# Fitting an antibody to an acidic helical surface

A surface that mixes carboxylates with hydrophobic side chains poses a double problem. A binder must cover the nonpolar groups while compensating any charged groups that it pulls away from water. The target here, an Hpt domain protein from Rhodobacterales, presented such a surface, and the binder was an antibody Fv.

Target sequence: MIDWPRVAELRDEIGVTEFDEVVPLFLQEVEATIADLPLRLHSAPETEAALHSLRGSALNLGFSAFAAICDDYEKTASAGDTAGIDMTLIAGLYEQSREAFLRDLPNQIAA

Starting Fv: VH: EVQLVQSGAEVKKPGSSVKVSCKASGGSIKNLITSWVRQAPGQGLEWMGGIYAADGTTNYAQKFQGRVTITADESTSTAYMELSSLRSEDTAVYYCARSLLGFPLPFSWGQGTLVTVSS VL: NFMLTQPHSVSESPGKTVTISCTRSSGSSGSKFVYWYQQRPGSAPTTVIYRNDDWTSGVPDRFSGSIDSSSNSASLTISGLKTEDEADYYCQSKDIITDHLVFGGGTKLTVL

Residues are numbered sequentially along each chain, not by an antibody convention. All structures and binding outcomes were computed, and none was measured.

In the starting model, heavy Phe103 of CDR-H3 lay against target Val22, Leu25, Phe26 and Glu29, and the neighboring backbone hydrogen-bonded to target Ser57 and Asn60. Light Ser31 and Tyr35 both hydrogen-bonded to target Glu29. This design served as the first lead.

## Mutant 1

Heavy Leu101Pro + light Lys32Thr + light Ile96Thr + light His100Gly was predicted to be detrimental to binding. The CDR-H3 proline kept the backbone hydrogen bond to target Asn60 but lost contact with target Gly56. Light Thr32 in CDR-L1 no longer grazed target Ala32, and light Thr96 in CDR-L3 gave up the packing against target Arg40. Light position 100 had no lasting contact either way. Reduced packing may explain the result, though no single mutation could be blamed. The starting design remained the lead.

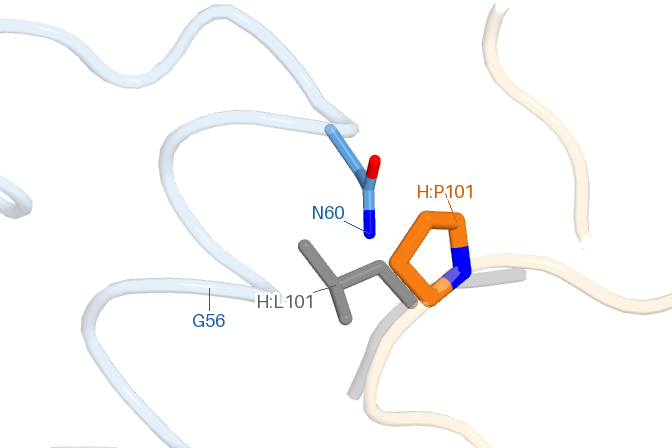
Heavy Leu101Pro beside target Gly56 and Asn60, with the old side chain gray, the new one orange and target residues blue. Here and below, any dashes link polar atoms that lie close in one sampled model; the discussion ignores those that don't recur across predictions.

## Mutant 2

By prediction, light Phe33His left binding about the same. The CDR-L1 phenylalanine had rested against target Gln28, Glu29 and Ala32. Histidine kept the alanine contact and hydrogen-bonded to the glutamate, so a polar interaction perhaps offset the lost packing. The mutation was not kept.

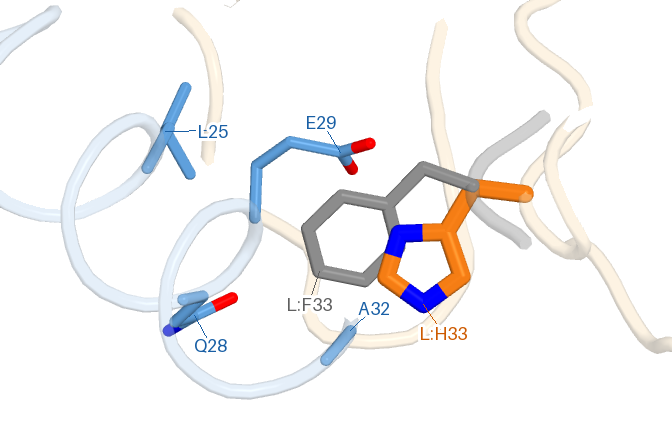
Light Phe33His with target Leu25, Gln28, Glu29 and Ala32.

## Mutant 3

Applied to the current lead, heavy Ser28Asp + heavy Leu100Ser + heavy Pro104Arg + light Tyr35Lys strongly disfavored predicted binding. In the lead, heavy Ser28 of CDR-H1 brushed target Glu13, heavy Leu100 met target Phe26, and heavy Pro104 and light Tyr35 both engaged target Glu29. The mutant could not be placed reliably, so its contacts were unknown. Removing nonpolar packing and putting an aspartate near a glutamate were both plausible costs. The set was discarded.

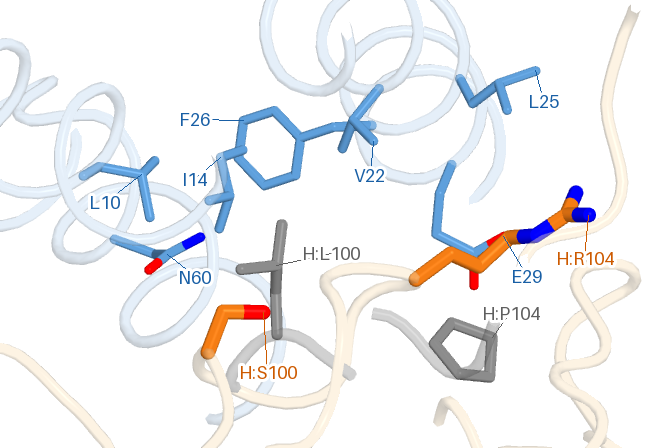
Heavy Leu100Ser + heavy Pro104Arg with target Leu10, Ile14, Val22, Leu25, Phe26, Glu29 and Asn60.

## Mutant 4

After light Ser29Glu, the binder was predicted to hold the target more tightly than the current lead did. This CDR-L1 position only skimmed target Arg40 before and after, while light Ile97 gained contact with target Pro45. The new carboxylate may have attracted the arginine at a distance, but no salt bridge appeared to confirm this. The mutant became the current lead.

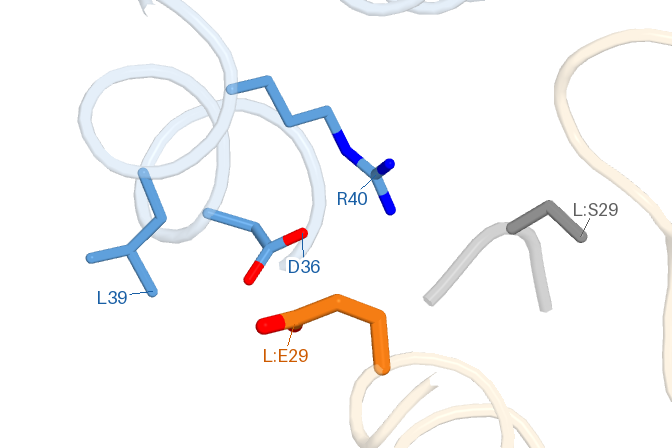
Light Ser29Glu near target Asp36, Leu39 and Arg40, with the old binder superimposed on the new pose.

## Mutant 5

Heavy Leu101Pro alone was predicted to be highly detrimental to binding. Its packing again shifted from target Gly56 to target Asn60, and the backbone hydrogen bond survived. Proline restricts backbone geometry and may have suited this version of CDR-H3 poorly, but the contacts did not explain so large a loss. Leucine was retained.

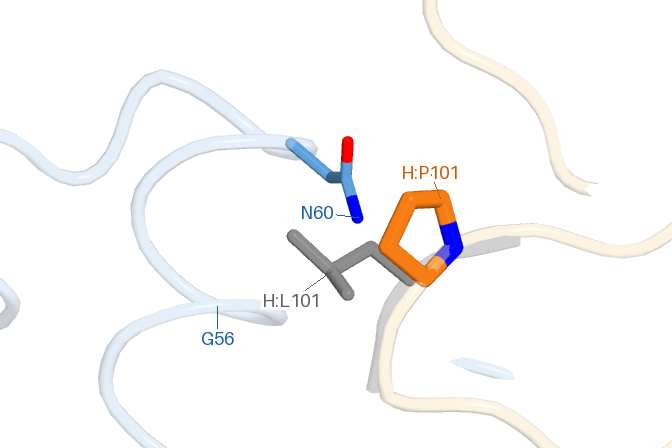
Heavy Leu101Pro with target Gly56 and Asn60.

## Mutant 6

In the calculation, heavy Pro106Leu + light Phe33Met + light Asn52Ile + light Lys94Arg made binding much stronger. In CDR-L3, light Lys94 had scarcely reached target Ser53, whereas arginine hydrogen-bonded to it and formed a salt bridge with target Glu29. A guanidinium group is well shaped to serve two partners at once.

In CDR-L2, light Ile52 covered target Pro24, Leu25 and Gln28, where asparagine had made no stable contact, and light Trp55 also came to rest on target Pro24. Flexible light Met33 touched target Gln28, Glu29 and Ala32, of which the lead's phenylalanine had reached only the last. Heavy position 106 stayed out of steady contact, and heavy Arg98 lost its hydrogen bond to the backbone of target Glu13. Charge pairing and wider nonpolar coverage probably helped, although the contributions could not be separated. All four mutations were carried forward.

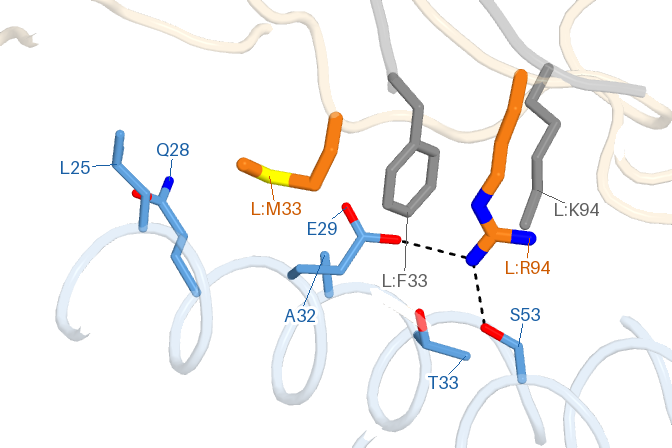
Light Phe33Met + light Lys94Arg with target Leu25, Gln28, Glu29, Ala32, Thr33 and Ser53.

## Mutant 7

On the current lead, heavy Phe103Val + heavy Phe107Tyr + light Met33Lys + light Ile97Phe strongly disfavored modelled binding. The small heavy Val103 no longer reached target Val22 or Leu25, and light Lys33 touched only target Glu29. Heavy Tyr107 added contact with target Val22, and light Phe97 with target Pro45, without rescuing the design. Loss of the central aromatic ring was a likely but unproven cause. The lead was unchanged.

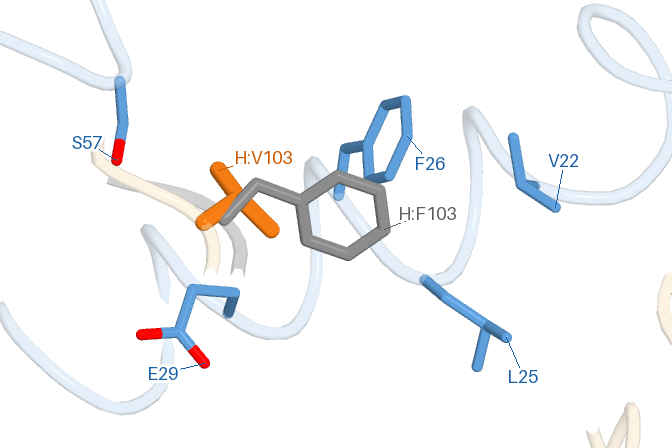
Heavy Phe103Val with target Val22, Leu25, Phe26, Glu29 and Ser57.

## Mutant 8

With heavy Leu101Pro, the binder was expected to hold on about as tightly as the current lead. As before, the contact with target Gly56 vanished and the backbone bond to target Asn60 remained. This time heavy Leu105 gained contact with target Val22. The contrast with mutant 5 suggested that the cost of proline depended on the surrounding sequence, which now lacked heavy Pro106, among other changes. The mutation was not adopted.

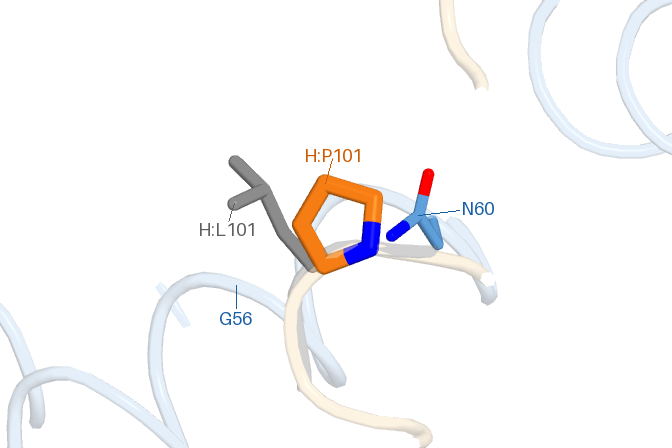
Heavy Leu101Pro next to target Gly56 and Asn60.

## Mutant 9

Light Lys32Pro was predicted to be beneficial for binding. Lysine had lain against target Asp36, which proline only grazed, but the backbone of light Ser31 now hydrogen-bonded to that aspartate. Light Ile96 also reached target Ser53. Proline may have settled CDR-L1 into a favorable shape, outweighing a lost backbone bond to target Arg40 and the approach of light Glu29 to the like-charged target Glu46. This mutant became the current lead.

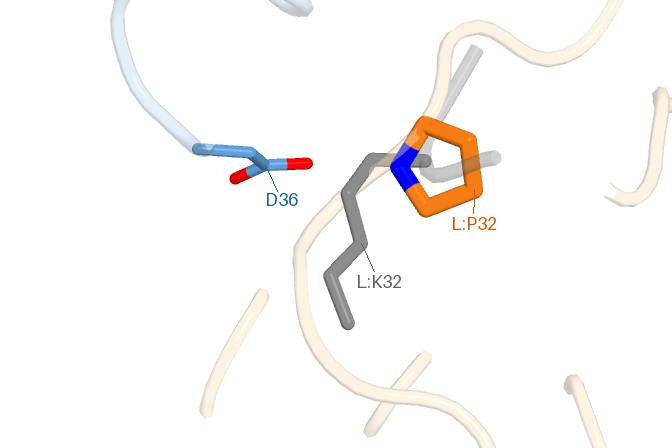
Light Lys32Pro beside target Asp36.

## Mutant 10

The reversion light Met33Phe made predicted binding weaker. The ring kept methionine's contacts with target Gln28 and Glu29 and added target Ala32. However, heavy Phe103 moved off target Val22, Leu25 and Glu29 and onto target Val30, Ser57 and Leu61. A local gain thus appeared to disturb packing elsewhere. Methionine stayed.

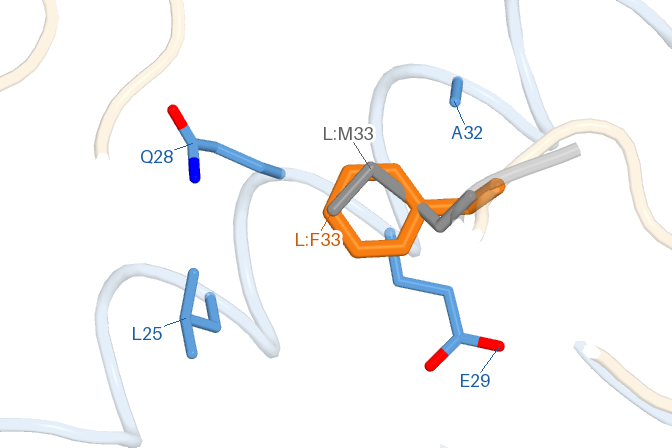
Light Met33Phe with target Leu25, Gln28, Glu29 and Ala32.

## Mutant 11

Applied to the current lead, heavy Leu101Pro + heavy Gly102Ser + light Glu29Ser + light Ile96Leu disfavored computed binding. Both heavy positions kept their backbone hydrogen bonds, and heavy Ser102 took over the contact with target Gly56. Light Ser29 exchanged a nearby like charge for a hydrogen bond to target Arg40. Light Leu96 gained target Arg40 and Ala49 but lost target Ser53, while light Ile52 left target Leu25. Several changes looked favorable, so the contacts offered no clear explanation. None of the mutations was kept.

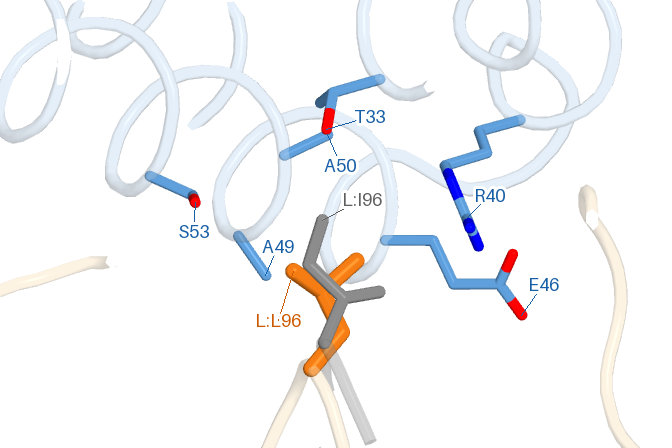
Light Ile96Leu with target Thr33, Arg40, Glu46, Ala49, Ala50 and Ser53.

## Mutant 12

After heavy Leu32Tyr, the modelled grip was about as tight as that of the current lead. The CDR-H1 tyrosine kept leucine's contact with target Glu13, added a hydrogen bond to it and reached target Leu10. Heavy Asn31 meanwhile lost its own bond to that glutamate, suggesting an exchange with little net gain. The lead was retained.

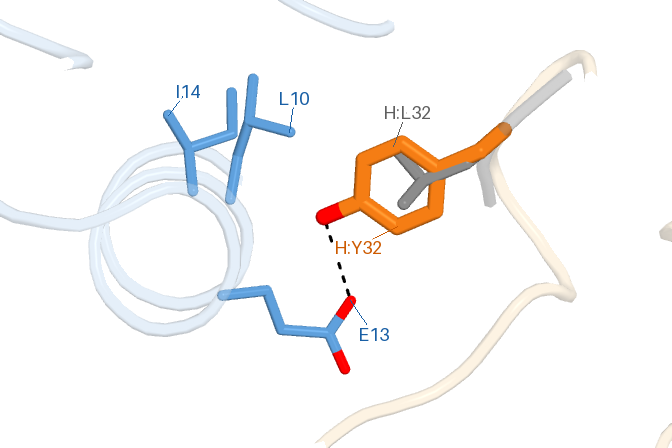
Heavy Leu32Tyr with target Leu10, Glu13 and Ile14.

## Mutant 13

Heavy Asn31Lys + heavy Gly102Leu + heavy Phe103Asn + light Met33Gln was predicted to be highly detrimental to binding. Of phenylalanine's partners, heavy Asn103 retained only target Phe26. Heavy Leu102 touched target His52 but lost the backbone bond to target Ser57, and the salt bridge from light Arg94 to target Glu29 disappeared. Heavy Lys31 left target Glu13 to pair with target Glu9, near the positive target Arg6, while light Gln33 added a hydrogen bond to target Gln28. Damage at the center probably outweighed these new polar contacts, and the set was rejected.

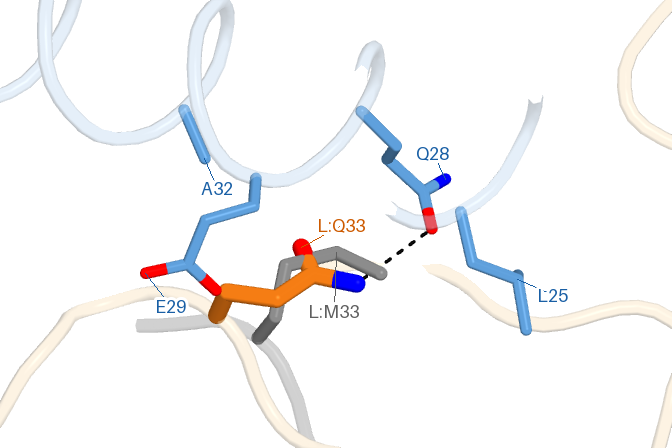
Light Met33Gln with target Leu25, Gln28, Glu29 and Ala32.

## Mutant 14

On this prediction, light Met33Val made no appreciable difference to binding. Where methionine had pressed against target Gln28 and Glu29, the shorter valine merely brushed them and target Ala32. Light Ser31 gained a hydrogen bond to target Asp36, which may have compensated. Methionine was kept.

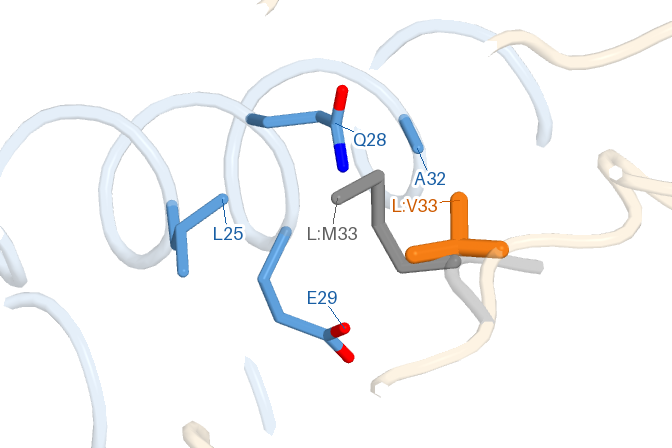
Light Met33Val with target Leu25, Gln28, Glu29 and Ala32.

## What the target wants from a binder

The best design was mutant 9, which had a confidently modelled interface and was predicted to bind far better than the start. It carried heavy Pro106Leu + light Ser29Glu + light Lys32Pro + light Phe33Met + light Asn52Ile + light Lys94Arg.

Final Fv: VH: EVQLVQSGAEVKKPGSSVKVSCKASGGSIKNLITSWVRQAPGQGLEWMGGIYAADGTTNYAQKFQGRVTITADESTSTAYMELSSLRSEDTAVYYCARSLLGFPLLFSWGQGTLVTVSS VL: NFMLTQPHSVSESPGKTVTISCTRSSGSEGSPMVYWYQQRPGSAPTTVIYRIDDWTSGVPDRFSGSIDSSSNSASLTISGLKTEDEADYYCQSRDIITDHLVFGGGTKLTVL

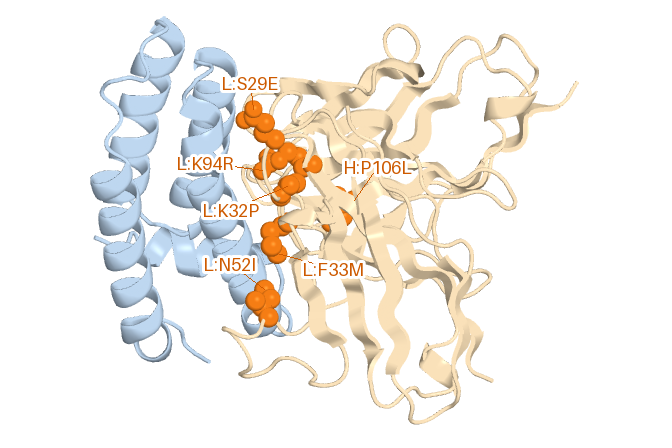
The final complex, with the target pale blue, the binder pale orange and side chains that differ from the start as orange spheres.

The predictions favored a nonpolar center, with aromatic heavy Phe103 over target Val22, Leu25 and Phe26, flanked by heavy Leu100, light Ile52 and light Trp55. Polar anchors accompanied it: the backbones of heavy Leu101 and Gly102 bonded to target Asn60 and Ser57, while light Arg94 and Tyr35 paired with target Glu29. Light Ile52 and Arg94 were supported only as part of a group, whereas glutamate at light 29 and proline at light 32 each improved predicted binding alone.

In the final background, the predictions favored methionine or valine over phenylalanine at light 33. They argued against proline at heavy 101, which was neutral at best. They also disfavored every combination that placed a small or polar residue at heavy 103 or added a side chain at heavy 102, although those mutations were never tested singly.